The starting design is a 94-residue minibinder that sits with its third and fourth helices, and the loop between them, against a bacterial SCP orthologue domain-containing protein from Actinomycetes. All structures and effects of sequence changes described here are inferred by computation, not measured.

Target sequence: MARALDETRARAALAEFARAGTLARADLFLAARYALAELERLHPGRSVEVRLPPAGAVQVIAGPTHTRGTPPNVVECRPQVWLQLALGLRSWQDACASGDVQWSGTRADLSAYVPYLDKE

Starting design: SLQVFLAAKAYVQEFLKFLKKSGEDPDKIFKAGAKKYKEKYEKSGKKDGLALEQYKFHMFAAEQMKGAPKAEFIEFVKLYIYYLEEYIELAKRN

Phe60 on the binder's third helix and Phe76, Leu79, Tyr80 and Tyr83 on its fourth gather around a target loop containing Pro53 and Pro54. Around this nonpolar patch, binder Lys56, Glu72 and Glu86 form salt bridges with target Glu76, Arg25 and Arg3, respectively. Met65 in the binder's loop rests against target Arg25, while binder Tyr87 and Leu90 lie across the target's strands.

## Variant 1: Glu72 to Asp

Judged against the starting design, Glu72 to Asp confers essentially no change in predicted binding. The shorter side chain on the fourth helix loses the salt bridge and only grazes target Arg25, which suggests that this charge pair contributes little. Glu72 is kept.

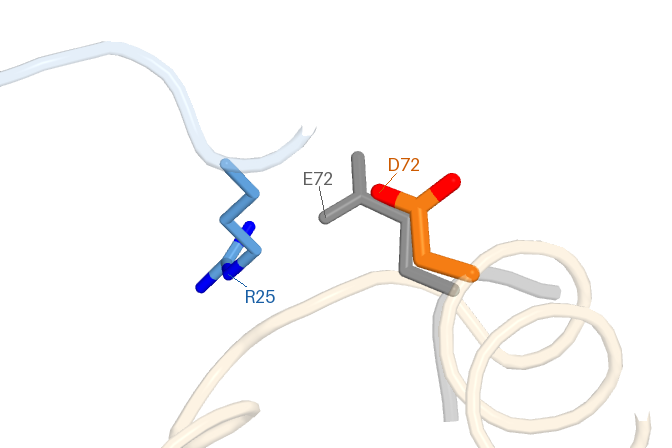
Glu72 to Asp beside target Arg25, with the old side chain in gray, the new one in orange and target residues in blue. Each close-up shows one of several predicted models, with close polar atoms joined by dashes; the text follows the consensus of the predictions, so the two can differ.

## Variant 2: Tyr80 to Glu

With Tyr80 to Glu, predicted binding is greatly diminished. The tyrosine lies against target Pro54, whereas the glutamate variant cannot be placed reliably on the target. Aromatic rings pack well against proline, and a carboxylate is probably costly to bury there. Tyr80 stays.

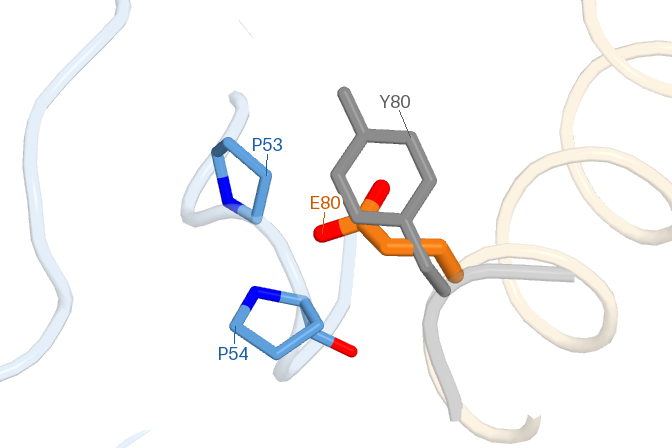
Tyr80 to Glu near target Pro53 and Pro54, with the variant superimposed on the earlier design's pose.

## Variant 3: Tyr83 to Phe

After Tyr83 to Phe, computed affinity stays about where it was. The ring still covers target Pro53, Pro54 and Gly56 and now meets Arg51, while binder Leu90 gains a backbone hydrogen bond to target Gln59. The hydroxyl seems dispensable, but removing it brings no clear benefit, and the starting design stands.

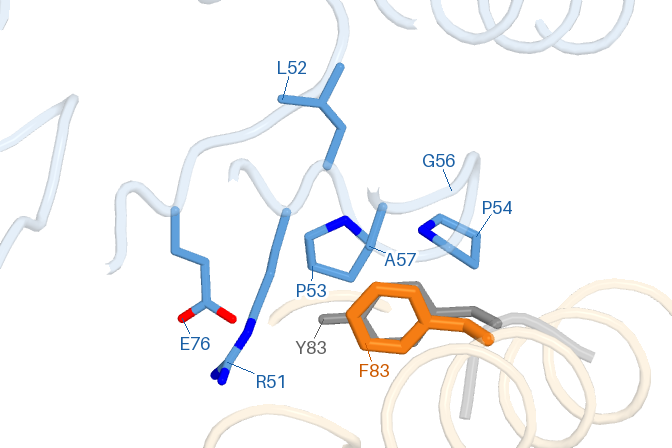
Tyr83 to Phe among target Arg51, Pro53, Pro54, Gly56 and their neighbors.

## Variant 4: Glu86 to Asp

Glu86 to Asp is predicted to outperform the starting design. This fourth-helix acid keeps its salt bridge with target Arg3 and adds one with Arg33, so the shorter side chain may hold its charge in a better place. Nearby, target Glu49 loses a hydrogen bond from binder Tyr87 and gains contact with binder Leu90. Asp86 is carried forward.

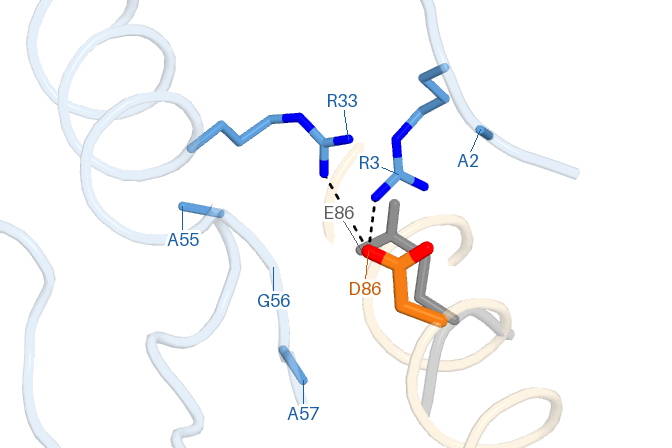
Glu86 to Asp with nearby target residues, including Arg3, Arg33, Gly56 and Ala57.

## Variant 5: Met65 to Glu

As modelled, Met65 to Glu leaves the binder worse at binding than the best design so far. Methionine in the loop touches target Arg25 and Phe29. Glutamate trades this packing for a salt bridge with Arg25, and the backbone hydrogen bonds from binder Gln64 and Lys66 to that arginine disappear. The new charge pair apparently does not repay these losses, so Met65 remains.

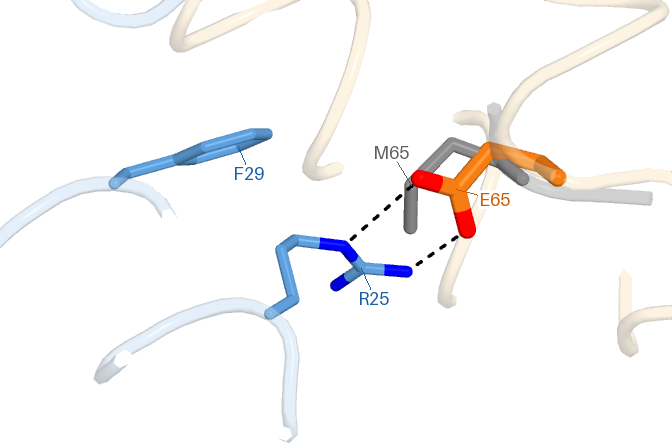
Met65 to Glu beside target Arg25 and Phe29.

## Variant 6: Leu79 to Arg

After Leu79 to Arg, predicted binding moves downward from the best design so far. Both side chains contact target Phe29 and Pro54, but arginine brings a charge to this nonpolar patch, a likely mismatch. Binder Phe76 also loses touch with target Phe29. Leu79 is retained.

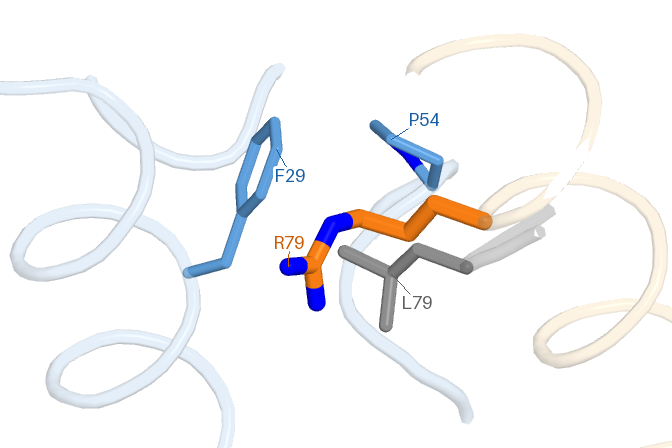
Leu79 to Arg next to target Phe29 and Pro54.

## Variant 7: Phe76 to Val

Judged against the best design so far, Phe76 to Val confers weaker predicted binding. Phenylalanine spans target Phe29 and Pro54, while valine reaches only Phe29. Binder Phe60 picks up contact with Pro54, but binder Asp86 loses its salt bridge to target Arg33. Valine is probably too small for the site and is not adopted.

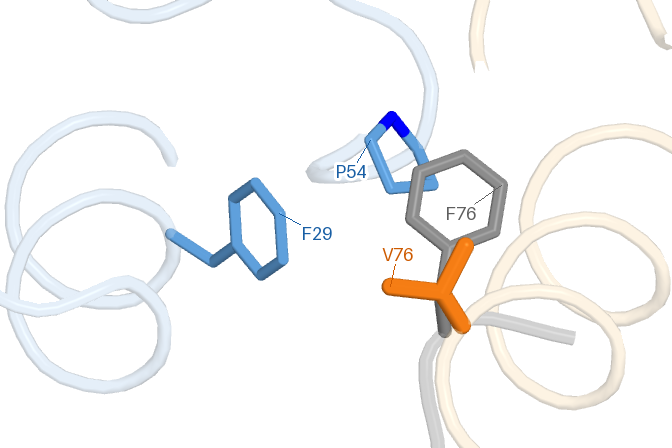
Phe76 to Val with target Phe29 and Pro54.

## Variant 8: Tyr80 to Phe

With Tyr80 to Phe, modelled binding is diminished. The ring still rests on target Pro54, so the direct contact does not explain the drop. Elsewhere, the links from binder Lys66 to target Arg25 and from binder Asp86 to target Arg33 are lost, hinting that the hydroxyl matters indirectly. Tyrosine is kept.

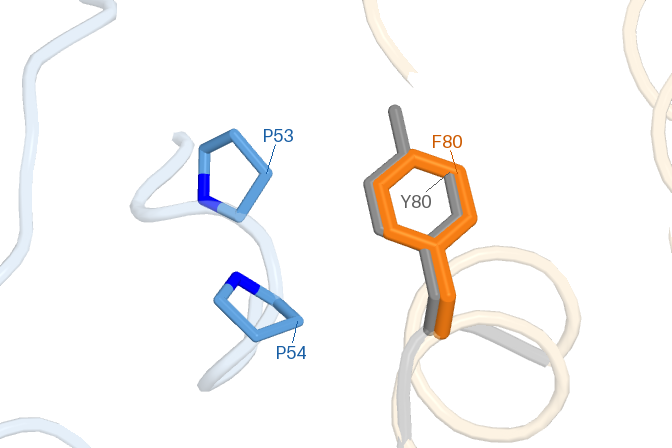
Tyr80 to Phe beside target Pro53 and Pro54.

## Variant 9: Phe76 to Trp

Phe76 to Trp roughly retains the predicted affinity of the best design so far. Like phenylalanine, tryptophan reaches both Phe29 and Pro54 on the target. Taken with the valine variant, this suggests that spanning the pair matters and that further bulk adds little. Phe76 stays.

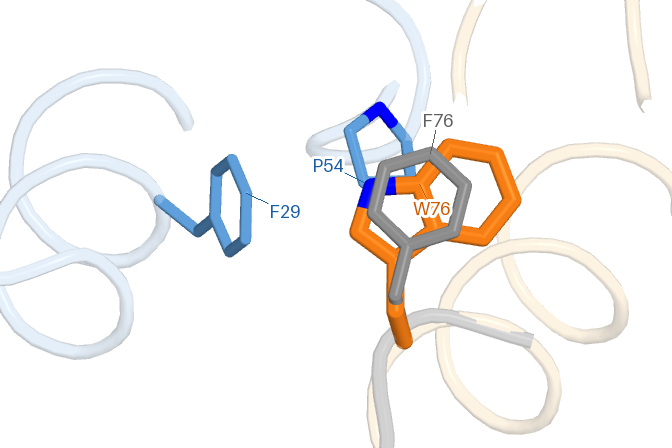
Phe76 to Trp alongside target Phe29 and Pro54.

## Variant 10: Glu63 to Ile

Glu63 to Ile is predicted to outperform the best design so far. Either side chain at this third-helix position only brushes target Arg78. The contacts change around it: binder Lys56 and Phe60 now pack against target Glu76, and Phe60 also meets Arg78. The benefit may therefore come from a closer seating of the helix. Ile63 is carried forward with Asp86.

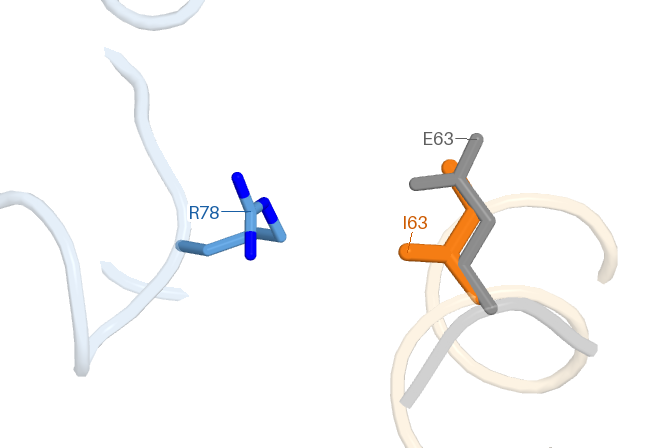
Glu63 to Ile near target Arg78.

## Variant 11: Asp86 to Val

In the prediction, Asp86 to Val leaves the binder much worse at binding. In the best design so far, the aspartate is modelled without its earlier salt bridges and only skims target Gly56 and Ala57; valine skims Ala57 alone. These contacts hardly explain so large a drop, although binder Lys66 and Tyr83 also lose contacts with the target. An acid may suit the neighborhood of target Arg3 and Arg33 even without a fixed partner. Asp86 remains.

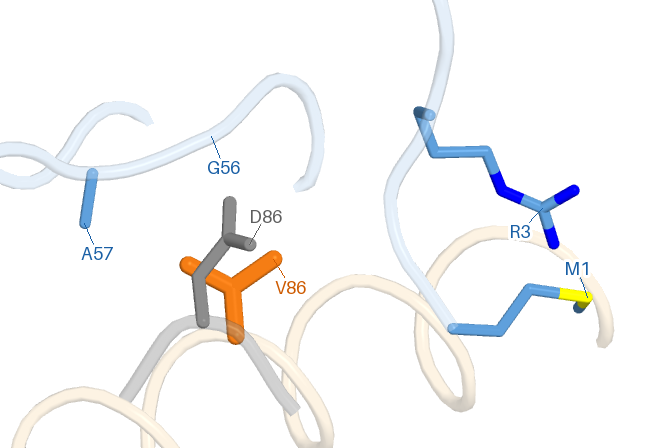
Asp86 to Val with target Met1, Arg3, Gly56 and Ala57.

## Variant 12: Lys56 to Leu

After Lys56 to Leu, computed binding moves sharply downward. On the third helix, lysine lies along target Glu76 and forms a salt bridge with it, despite the like charge of target Arg51 nearby. With leucine, no dependable binding arrangement emerges. The charge pair probably helps to position the binder, and Lys56 is kept.

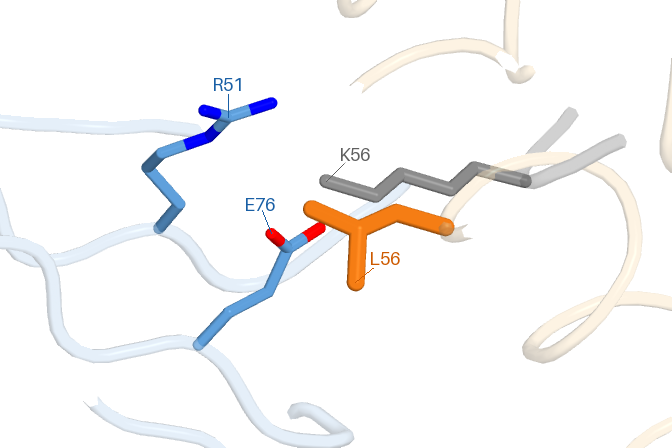
Lys56 to Leu near target Arg51 and Glu76.

## Variant 13: Leu79 to Pro

Compared with the best design so far, Leu79 to Pro confers far weaker predicted binding. Proline still touches target Phe29 and Pro54, but binder Lys56, Phe60 and Gln64 all lose contacts. Proline cannot donate the backbone hydrogen bond that a helix needs, so it may distort the fourth helix and unsettle the third. Leucine stays.

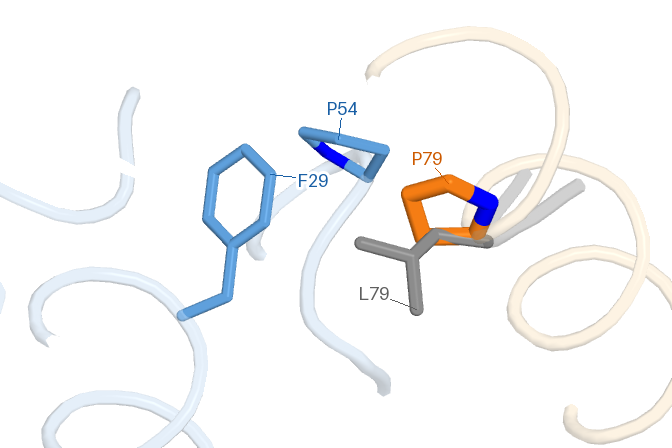
Leu79 to Pro beside target Phe29 and Pro54.

## Variant 14: Tyr83 to Leu

With Tyr83 to Leu, predicted binding is greatly enhanced. Leucine keeps the contacts with target Pro53, Pro54 and Gly56 and releases Arg51. Farther along the helix, Tyr87 gains contact with target Ala57 while giving up Glu49 and its hydrogen bond to Arg51, and binder Leu90 gains a backbone hydrogen bond to target Gln59.

That last bond also appears with Phe83, which brings no gain, so it is unlikely to be the whole explanation. A smaller, branched side chain may let the helix settle better against the target's loop and strands. Leu83 joins Ile63 and Asp86 in the best design so far.

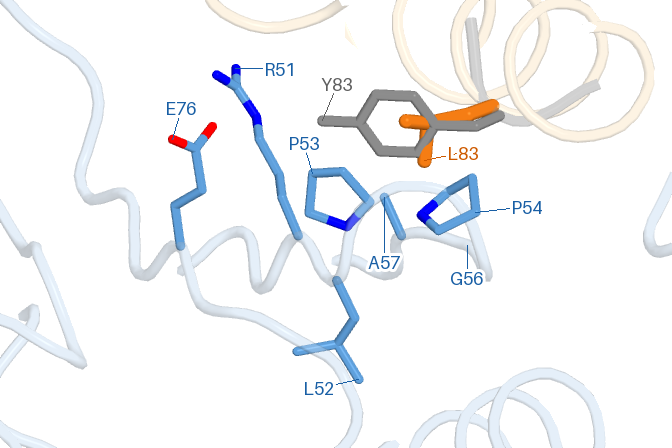
Tyr83 to Leu among target residues including Arg51, Pro53, Pro54, Gly56 and Ala57.

## Variant 15: Met65 to Glu

With Ile63 and Leu83 now present, Met65 to Glu again lowers computed affinity. Glutamate keeps methionine's packing against target Arg25 and adds a salt bridge. As before, however, binder Gln64 loses its hydrogen bonds to target Arg25 and the Pro53 backbone. The repetition suggests that an acid here disturbs its neighbor, and the substitution is dropped.

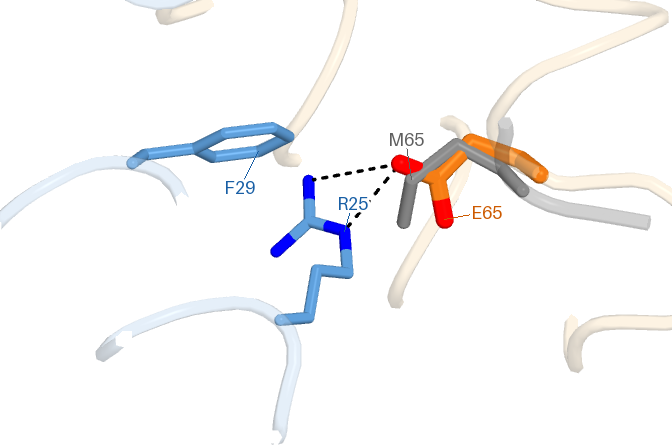
Met65 to Glu with target Arg25 and Phe29.

## Variant 16: Met65 to Trp

Met65 to Trp is predicted to underperform the best design so far. Where methionine now touches only Arg25 on the target, tryptophan also reaches Phe29 and Pro54. Yet binder Lys56 and Phe60 lose their packing against target Glu76, and Phe60 parts from target Arg78. The bulky ring may gain its contacts at the expense of the third helix. Met65 is retained.

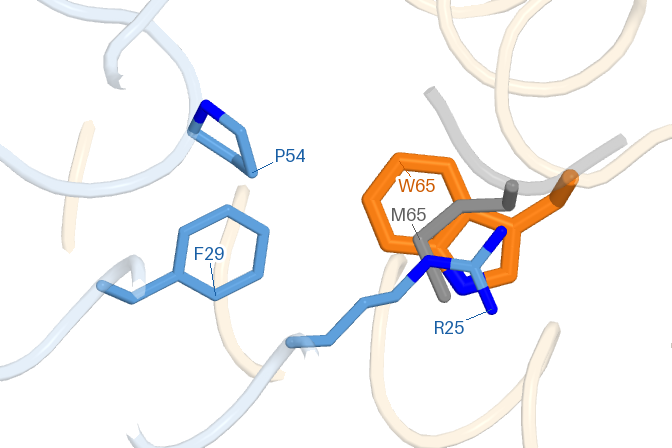
Met65 to Trp near target Arg25, Phe29 and Pro54.

## Variant 17: Phe60 to Leu

After Phe60 to Leu, modelled binding falls far below that of the best design so far. Phenylalanine spans target Pro53, Glu76 and Arg78, whereas leucine holds only Pro53, and binder Gln64 also loses contact with Arg78. Being nonpolar seems insufficient here without the reach of the ring. Phe60 stays.

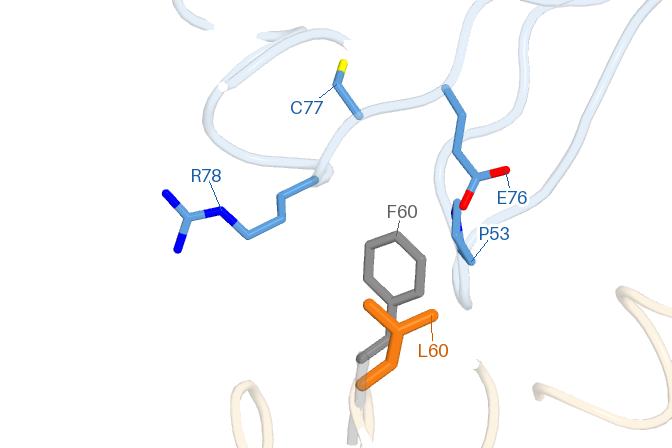
Phe60 to Leu with target Pro53, Glu76, Cys77 and Arg78.

## What this target wants from a binder

The best design overall is variant 14, which combines Glu63 to Ile, Tyr83 to Leu and Glu86 to Asp and is predicted to bind far better than the starting design.

Final design: SLQVFLAAKAYVQEFLKFLKKSGEDPDKIFKAGAKKYKEKYEKSGKKDGLALEQYKFHMFAAIQMKGAPKAEFIEFVKLYIYLLEDYIELAKRN

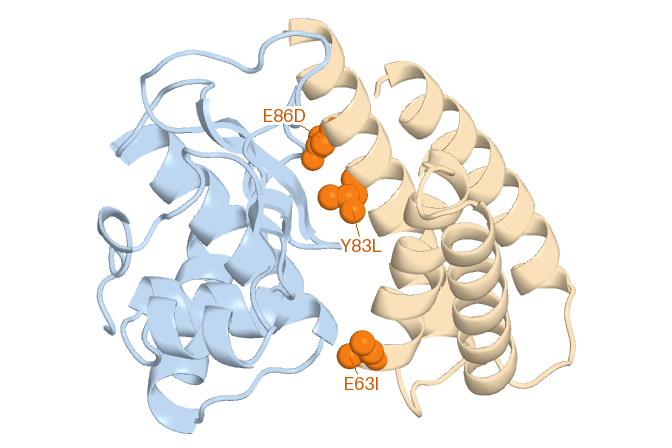
The whole final complex, with the target in pale blue, the binder in pale orange and the side chains that differ from the start as orange spheres.

The predictions favor a closely fitted, largely nonpolar surface around target Pro53, Pro54 and Phe29. On the binder, that means phenylalanine at 60, a large aromatic at 76, leucine at 79, tyrosine at 80, and leucine in preference to either ring tried at 83. Binder Tyr87 and Leu90 extend the interface over the target's strands, though neither is varied here.

Around that center, the predictions favor lysine at binder position 56 to pair with target Glu76, aspartate at 86 near target Arg3, and isoleucine over glutamate at 63. Methionine is preferred at 65, where the neighboring binder backbone hydrogen-bonds to target Arg25, while either acid serves at 72.

They disfavor the charges tried at 79 and 80, proline within the fourth helix, smaller side chains at 60 and 76, and nonpolar replacements at 56 and 86. Glutamate and tryptophan at 65 are also best avoided: each adds a local interaction while others are lost elsewhere, and predicted binding falls.